# Substitutions in an antibody Fv modelled against CheW

The target was the purine-binding chemotaxis protein CheW from Halorussus.

Target sequence: MSAAESDAGADGESLTVLEFAFGSQRYCMRIERVVEIVRKGSVTPLPNTPPHVEGVMDLRGETTRLVDPTRLLDVDEDGAKEMVLVLESGDEGPVGWLVGDVHRVRRVTTDDLDETVGSGQIKGVFTDGDHVVWIDPDDALSSR

Starting Fv, numbered sequentially along each chain: VH: QVQLVQSGAEVKKPGESVKVSCKASGYTSSNAGIHWVRQAPGQGLEWMGWIDEDEGSTQYNEKFKGRVTITADKSTSTAYMELSSLRSEDTAVYYCARSDLIDAYWGQGTTVTVSS VL: DIQMTQSPSSLSASVGDRVTITCKASQNIYFFVAWYQQKPGKAPKLLISSAASLQSGVPSRFSGSGSGTDFTLTISSLQPEDFATYFCQQLTSDLTTFGQGTKVEIK

Structure prediction before any mutation:
């Protein structure tokens, strides 16, 4: 029996997550938060917005606000971000996260979650095989 | 431009093993997976497994568990699929594919014929 | 494992026809479906990713739609080069799977 099976036998929650990257570091979020994945188009900068707001992009006639999550998370990753994760909108209209690569969908269990490295913006790190940082978009958007 | 070039056709006897190579060039992402997919004559596509080229982790279709081994050599940008204990039912075209959720690039295919 | 059931298994059509191919997943796969075209002796060619995102160089007569368990590939006006076999693929689990294929033949 593997160590993962021993952890999976506990009362942990099973999640389906989307794995993506900023530079060489892998991150994930629940796939229910992602409505669409598109390539970054033309970005119109907006004045007087927080540093993490890159501007807006037209997506089939709808204005989508683009956020650079590395600035939200205060992460020192400066690789190219050519993909947009369009998130499930709340009351404030569509938001897209600029990310590097979009890898795969996978199932994880919280039995494999190391919460000791987590903070308010980061839920923890999944350690079953690859190390993947779990982010909740609502937590990352500070006091929202 | 992404290009995947596979090793040449193989003729094998039942009980032997085959190892197919897949050399990748021209891509800039380090975190895509290399998948192996086979297609028997007149049949559909059957996923065999994949490897994360960067971390070396693998996943296999349970149907092939114990007979298939997928490896990668990062220094030569080459992935390998070895299928052991060959049977006549393993006669197929074997493809490698580099893909993520957005893009997919396929090798030209390697015909493996298993006959006595 | 997530099963992908394509319908129909084959169809006959004429140039100019509207062709619809469906793929049904055994469980919710959100929008994580890819569609491929394959011609005899050739590797599959990716047409559509993420249920509806058309790949570069693919003609606009191809479109994809659906979410959850029911997905559709549509060819709005069939051309001679579109006679091929089409596959869907789910990408929401550790084990990706393909539909059994739909052969589109000339009538």
């Amino acid at each position: 029996m593997s160590a993962a099976e021993s952890d999976a036998g506990a009362d942990g929650e099973s999640l389906t997550v989307l794995e993506f990257a900023f530079g060489s570091q892998r991150y994930c979020m629940r796939i229910e938060r992602v409505v669409e994945i598109v390539r970054k188009g033309s970005v119109t900068p907006l004045p007087n917005t927080p540093p993490h707001v890159e501007g807006v992009m037209d997506l089939r006639g709808e204005t989508t606000r683009l956020v650079d999550p590395t600035r939200l998370l205060d992460v020192d990753e400066d690789g190219a971000k050519e993909m947009v994760l369009v998130l499930e909108s709340g009351d404030e209209g569509p938001v897209g996260w600029l990310v590097g690569d979009v890898h795969r969908v996978r199932r994880v269990t919280t039995d494999d979650l190391d919460e000791t490295v987590g903070s308010g913006q980061i839920k923890g790190v999944f350690t079953d095989g690859d190390h993947v940082v779990w982010i909740d978009p609502d937590d990352a958007l500070s006091s929202r | 431009q992404v290009q995947l070039v596979q090793s040449g056709a193989e003729v094998k006897k039942p009980g032997e093993s085959v190892k197919v190579s897949c050399k990748a060039s021209g891509y800039t992402s380090s975190n895509a997976g290399i998948h192996w997919v086979r297609q028997a004559p007149g049949q559909g596509l059957e996923w065999m497994g994949w490897i994360d080229e960067d971390e070396g982790s693998t996943q296999y279709n349970e149907k092939f568990k114990g007979r298939v081994t997928i490896t990668a050599d990062k220094s030569t940008s080459t992935a390998y699929m070895e299928l052991s204990s060959l049977r006549s039912e393993d006669t197929a075209v074997y493809y490698c594919a580099r893909s993520d959720l957005i893009d997919a690039y396929w090798g030209q295919g390697t015909t493996v014929t298993v006959s006595s | 494992d997530i099963q992908m059931t394509q319908s129909p298994s084959s169809l006959s059509a004429s140039v100019g026809d509207r062709v619809t191919i469906t793929c049904k997943a055994s469980q919710n796969i959100y929008f994580f479906v890819a569609w491929y075209q394959q011609k005899p002796g050739k590797a599959p060619k990716l047409l559509i990713s993420s249920a509806a995102s058309l790949q570069s160089g693919v003609p606009s007569r191809f479109s994809g739609s659906g979410s959850g368990t029911d997905f559709t590939l549509t060819i709005s006006s069939l051309q001679p080069e579109d006679f091929a076999t089409y596959f869907c693929q789910q990408l929401t689990s550790d084990l990706t799977t393909f539909g059994q294929g739909t052969k589109v033949e000339i009538k």

Every structure, gain, loss and neutral result here was computed rather than measured.

## Trial 1: VH p.Asp103Ser and VL p.Phe31His

VH p.Asp103Ser with VL p.Phe31His gave a predicted loss, so the starting design stayed. In CDR-H3, serine gave up aspartate's salt bridge to target Arg39. In CDR-L1, phenylalanine had covered target Val34 through Ile37; histidine hydrogen-bonded to the Val35 backbone but missed Ile37. Either the lost charge pairing or the reduced nonpolar contact could have been responsible.

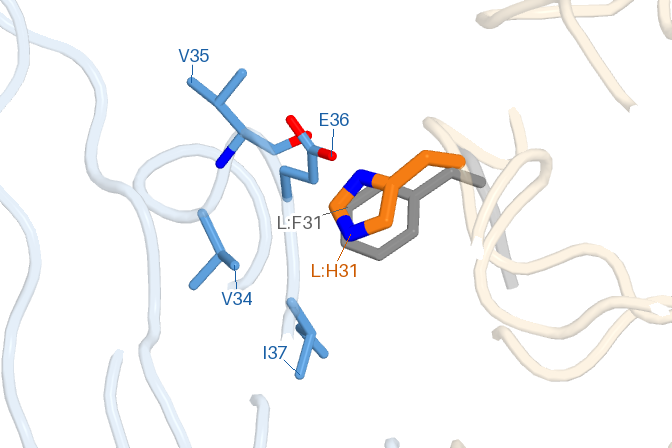
VL p.Phe31His is shown with the old side chain gray, the new one orange and target Val34, Val35, Glu36 and Ile37 blue. Dashes in these pictures mark polar contacts in a single prediction; some don't hold up in repeat predictions, and the text doesn't count them.

## Trial 2: VH p.Glu55His and VL p.Leu91Tyr

The calculation disfavored VH p.Glu55His with VL p.Leu91Tyr. The CDR-H2 glutamate had rested against target Asp130 despite their like charges, and the CDR-L3 leucine had grazed target Val105. Neither replacement held a lasting contact. The Fv moved, losing the VH Ser29 hydrogen bond to target Asp101, the VH Trp50 contact with target Arg104 and the VH Asp52 salt bridge to target Arg26.

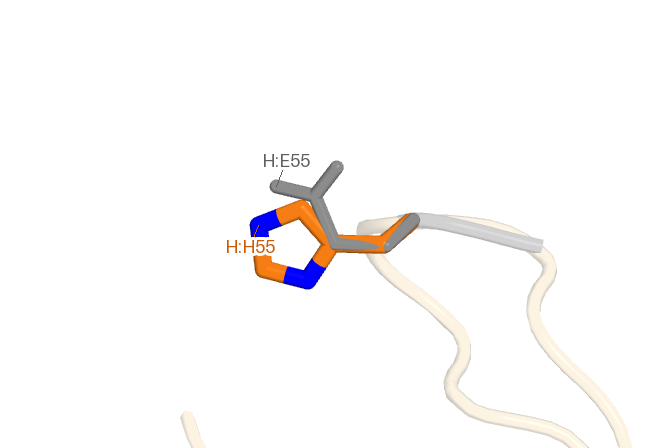
VH p.Glu55His is shown with the old binder superposed on the new pose and no target residue near enough to draw.

## Trial 3: VH p.Asn31Asp and VL p.Asp94Thr

A large predicted loss followed VH p.Asn31Asp with VL p.Asp94Thr. The CDR-H1 asparagine had touched target His103, while the CDR-L3 aspartate had brushed target Arg106 and Arg107. The variant could not be placed reliably, leaving the cause uncertain. Adding negative charge near target Asp101 and removing it near arginines were both plausible costs.

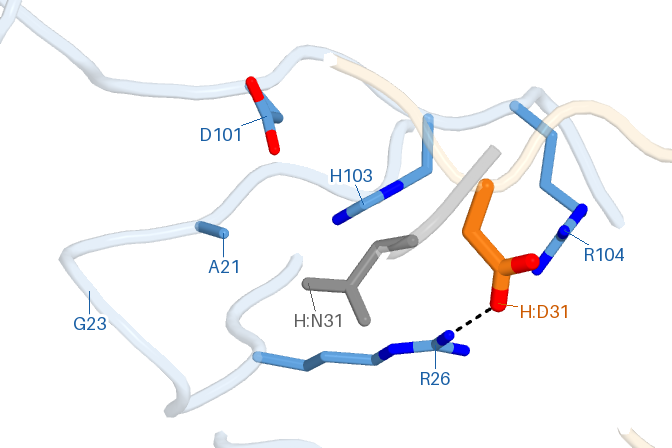
VH p.Asn31Asp is shown among target Ala21, Gly23, Arg26, Asp101, His103 and Arg104.

## Trial 4: VH p.Leu101Phe and VH p.Ile102Asp

VH p.Leu101Phe with VH p.Ile102Asp was strongly disfavored. In CDR-H3, leucine had lain along target Val102 through Val105, hydrogen-bonding backbone to backbone with His103, while isoleucine had met target Ile37 and Met83. No dependable complex emerged. The ring may have crowded the strand, and burying aspartate against nonpolar side chains would be expected to cost energy.

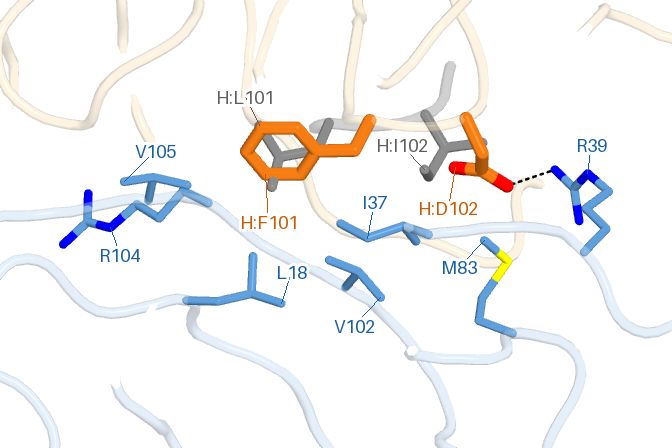
VH p.Leu101Phe and p.Ile102Asp are shown near target Leu18, Ile37, Arg39, Met83, Val102 and Val105.

## Trial 5: VH p.Asn31His and VH p.Asp100Asn

VH p.Asn31His with VH p.Asp100Asn produced a predicted gain and became the best design so far. Where asparagine had met only target His103, histidine also reached Ala21, Ser24 and Asp101 and hydrogen-bonded to the Gly23 backbone and to His103. VH Asn100 kept its predecessor's His103 contact without the charge. VH Leu101 added a backbone hydrogen bond to target Val102 but left Val105. Fuller contact and less negative charge near target Asp101 may both have helped.

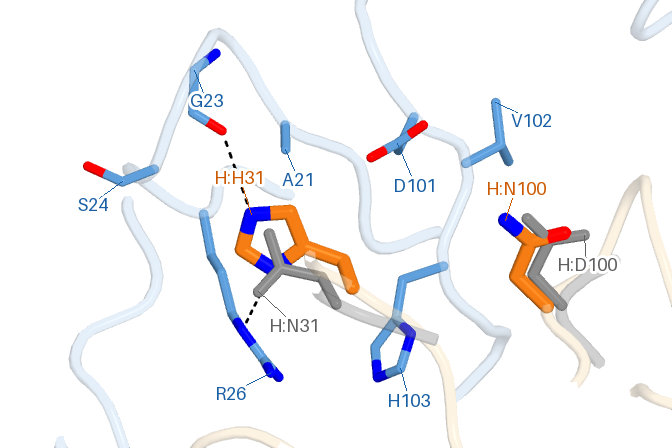
VH p.Asn31His and p.Asp100Asn are shown beside target Ala21, Gly23, Ser24, Asp101 and His103.

## Trial 6: VH p.Ser30Arg and VL p.Asp94Asn

Against the new best design, VH p.Ser30Arg with VL p.Asp94Asn brought a large predicted loss. The CDR-H1 serine had skimmed target Asp101, and arginine found no stable partner. VL Asn94 settled against target Arg106, where aspartate had loosely approached Arg104 through Arg106. Elsewhere, VH Leu101 lost its backbone hydrogen bonds to target Val102 and His103, which probably mattered, although the local contacts did not explain why they broke.

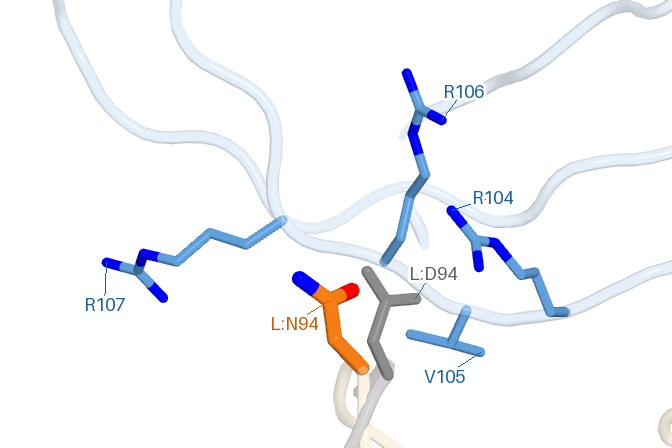
VL p.Asp94Asn is shown near target Arg104, Val105, Arg106 and Arg107.

## Trial 7: VL p.Phe31Asn and VL p.Thr92Ile

VL p.Phe31Asn with VL p.Thr92Ile was disfavored. Asparagine hydrogen-bonded to the target Val35 backbone and touched Glu36, but surrendered phenylalanine's contacts with Val34 and Ile37. In CDR-L3, isoleucine sat against target Val105, which threonine had only grazed. VH His31 also lost its hold on target Gly23 and Asp101. The new contacts apparently did not offset those removed.

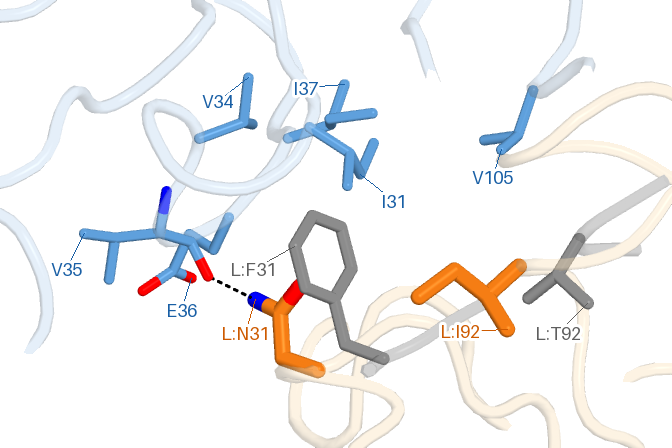
VL p.Phe31Asn and p.Thr92Ile are shown with target Ile31, Val34 through Ile37, and Val105.

## Trial 8: VH p.Leu101Trp and VL p.Phe31Asn

Combining VH p.Leu101Trp with VL p.Phe31Asn led to a predicted loss. Tryptophan reached target Leu18, Ile37 and Val105 but lacked leucine's backbone pairing with Val102. Asparagine exchanged phenylalanine's broad contact for a hydrogen bond to the target Val35 backbone. The Fv repositioned, perhaps to accommodate the indole, and VH Asp52 and VH Asp54 lost their salt bridges to target Arg26.

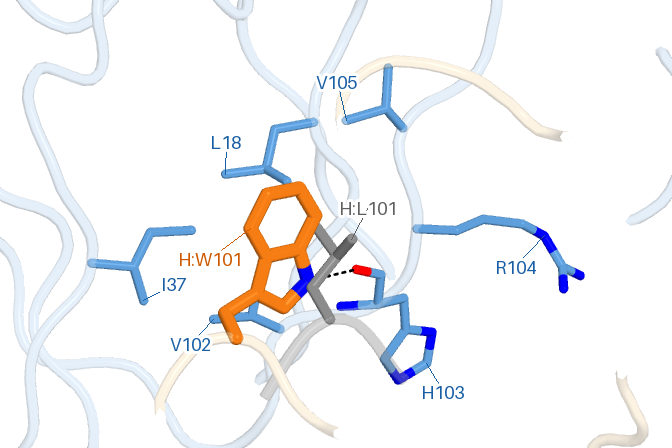
VH p.Leu101Trp is shown among target Leu18, Ile37 and Val102 through Val105.

## Trial 9: VH p.Glu55Leu and VL p.Asn28Phe

VH p.Glu55Leu with VL p.Asn28Phe was essentially neutral in the calculation and was not carried forward. Glutamate had formed a salt bridge to target Arg26 and a hydrogen bond to the Asp130 backbone, while sitting near Asp130's negative charge. Leucine simply touched both residues, so lost attraction and relieved repulsion may have cancelled. Neither residue at VL position 28, in CDR-L1, engaged the target consistently.

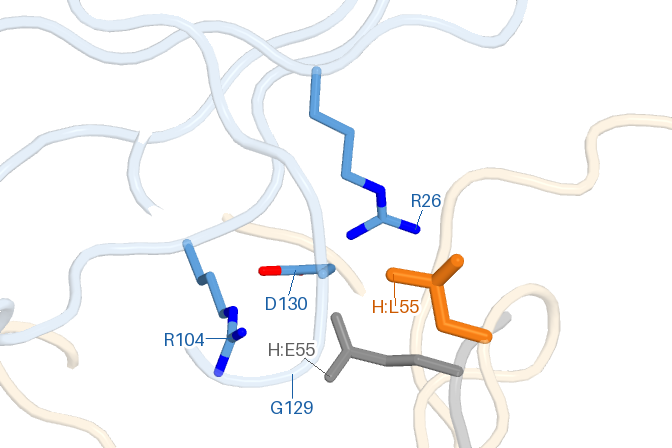
VH p.Glu55Leu is shown beside target Arg26, Arg104, Gly129 and Asp130.

## Trial 10: VH p.Asn100Leu and VL p.Ser93Tyr

The calculation strongly disfavored VH p.Asn100Leu with VL p.Ser93Tyr. Leucine only brushed target Val102 and His103, loosening asparagine's His103 contact. In CDR-L3, serine had hardly reached target Val105, whereas tyrosine paired with its backbone, lay against Arg106 and hydrogen-bonded to Arg107. However, VH His31 released target Gly23 and Asp101, and VH Asp52 released target Arg26, suggesting that these contacts counted for more.

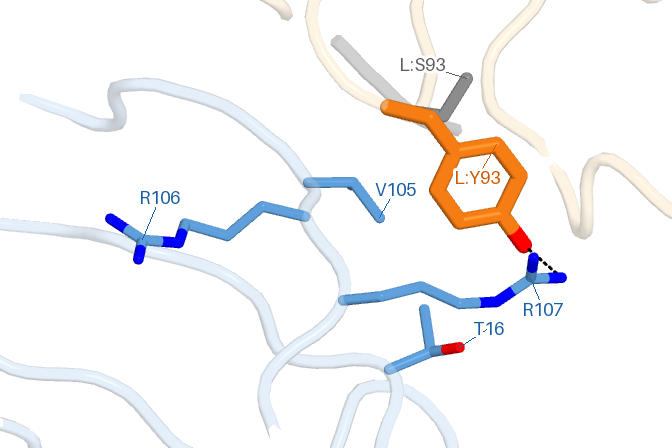
VL p.Ser93Tyr is shown with target Thr16, Val105, Arg106 and Arg107.

## Trial 11: VH p.Asp54Arg and VH p.Ile102Thr

VH p.Asp54Arg with VH p.Ile102Thr was favored and became the best design so far. The CDR-H2 aspartate had paired with target Arg26 while lying near the like-charged Asp130. Arginine reversed this, forming a salt bridge to Asp130 and a hydrogen bond to the Ser24 backbone while resting against the positive Arg26. Threonine kept isoleucine's contacts with target Met83 and Val102 but left Ile37. VH Ser30 gained a backbone hydrogen bond to target Arg26. The new polar network may have helped, but neither substitution was tested alone.

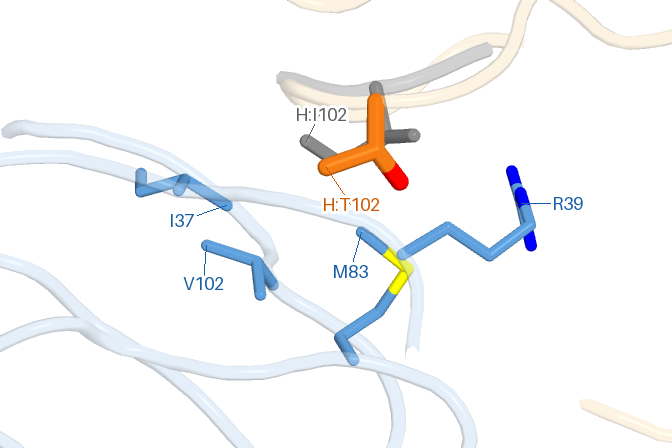
VH p.Ile102Thr is shown near target Ile37, Arg39, Met83 and Val102.

## Trial 12: VL p.Phe31Tyr and VL p.Asp94Lys

Relative to that design, VL p.Phe31Tyr with VL p.Asp94Lys gave a large predicted loss. Tyrosine retained target Val35 and Ile37 and hydrogen-bonded to the Val34 backbone, but lost phenylalanine's Glu36 contact. VL Asp94 had by now formed a salt bridge to target Arg104, which lysine scarcely touched, plausibly because their charges repelled. Hydrogen bonds from VH Ser30 to target Arg26 and VH Asp52 to target His103 also disappeared.

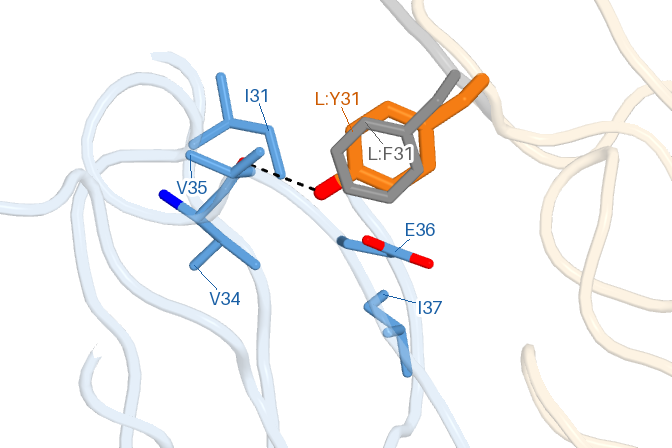
VL p.Phe31Tyr is shown with target Ile31 and Val34 through Ile37.

## Trial 13: VH p.Ser29Arg and VL p.Phe32Trp

For VH p.Ser29Arg with VL p.Phe32Trp, the result was a predicted loss. In CDR-H1, arginine replaced serine's hydrogen bond to target Asp101 with one to the Gly23 backbone. In CDR-L1, tryptophan kept phenylalanine's contacts with target Leu18, Ile31 and Val105 and added Ile37. VH Arg54 no longer leaned on target Arg26. The extra nonpolar contact seemingly did not compensate.

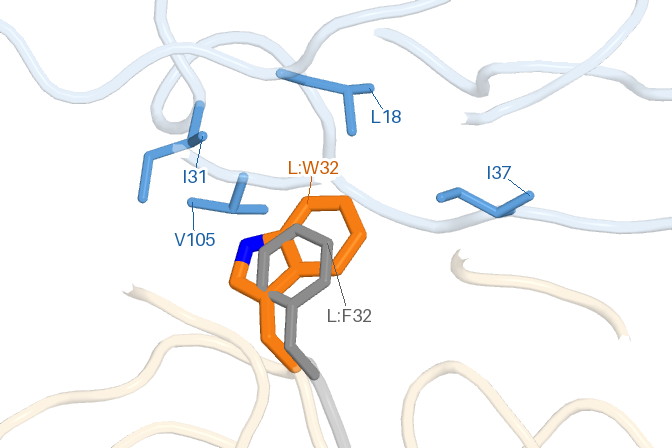
VL p.Phe32Trp is shown among target Leu18, Ile31, Ile37 and Val105.

## Trial 14: VH p.Leu101Val and VL p.Ser50Pro

VH p.Leu101Val with VL p.Ser50Pro left the prediction about level and was not retained. The shorter valine preserved leucine's backbone pairing with target Val102 and its Arg104 contact, but lost His103. In CDR-L2, proline pressed against target Ile37, which serine had merely skimmed. VL Phe32 also reached Ile37, and VH Thr102 gained a backbone hydrogen bond to target Arg39, possibly balancing the loss.

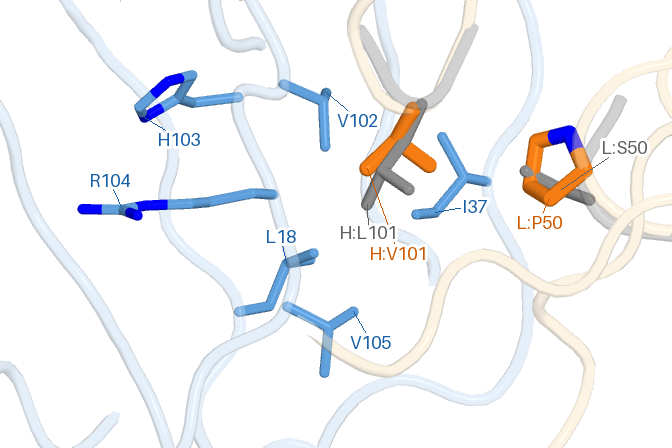
VH p.Leu101Val and VL p.Ser50Pro are shown near target Leu18, Ile37 and Val102 through Val105.

## Trial 15: VH p.Asp103Pro and VL p.Ser50Asn

VH p.Asp103Pro with VL p.Ser50Asn was heavily disfavored. Aspartate had supplied the salt bridge to target Arg39, and serine had lightly touched target Ile37. The variant's position was too uncertain to assign contacts. Proline necessarily removed the charge and may have distorted CDR-H3, though asparagine could also have contributed.

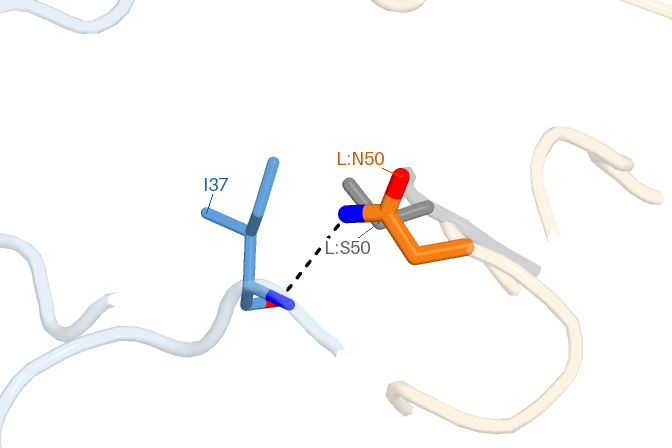
VL p.Ser50Asn is shown beside target Ile37.

## The resulting design

The best design overall came from trial 11. It carried VH p.Asn31His, p.Asp54Arg, p.Asp100Asn and p.Ile102Thr with an unchanged VL, and showed a large predicted gain over the start, with a confidently modelled interface.

Final sequence: VH: QVQLVQSGAEVKKPGESVKVSCKASGYTSSHAGIHWVRQAPGQGLEWMGWIDEREGSTQYNEKFKGRVTITADKSTSTAYMELSSLRSEDTAVYYCARSNLTDAYWGQGTTVTVSS VL: DIQMTQSPSSLSASVGDRVTITCKASQNIYFFVAWYQQKPGKAPKLLISSAASLQSGVPSRFSGSGSGTDFTLTISSLQPEDFATYFCQQLTSDLTTFGQGTKVEIK

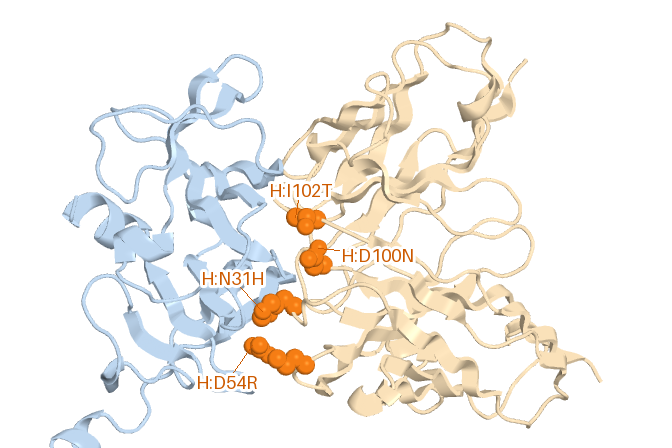
The whole final complex is shown with the target pale blue, the binder pale orange and side chains differing from the start as orange spheres.

## What the predictions favored against CheW

Because substitutions came in pairs, preferences at single positions remained inferences. The predictions favored an aliphatic residue at VH 101, with leucine pairing its backbone with target Val102 and His103. Beside it, they favored polar, uncharged VH Asn100 and VH Thr102, while VH His31 filled the site around target Ala21, Gly23 and Asp101.

The favored charge pattern set VH Asp52 against target Arg26, VH Arg54 against Asp130, VH Asp103 against Arg39 and VL Asp94 against Arg104. VL Phe31 covered target Val34 through Ile37, and VL Phe32 covered the nonpolar patch of Leu18, Ile31 and Val105.

Disfavored designs included those with aromatics at VH 101, aspartate at VH 31 or 102, arginine at VH 29 or 30, or any tested replacement of VH Asp103, VL Phe31 or VL Asp94. Added bulk was not rewarded when its new contacts came at the expense of the VH network around target Arg26 and Asp101.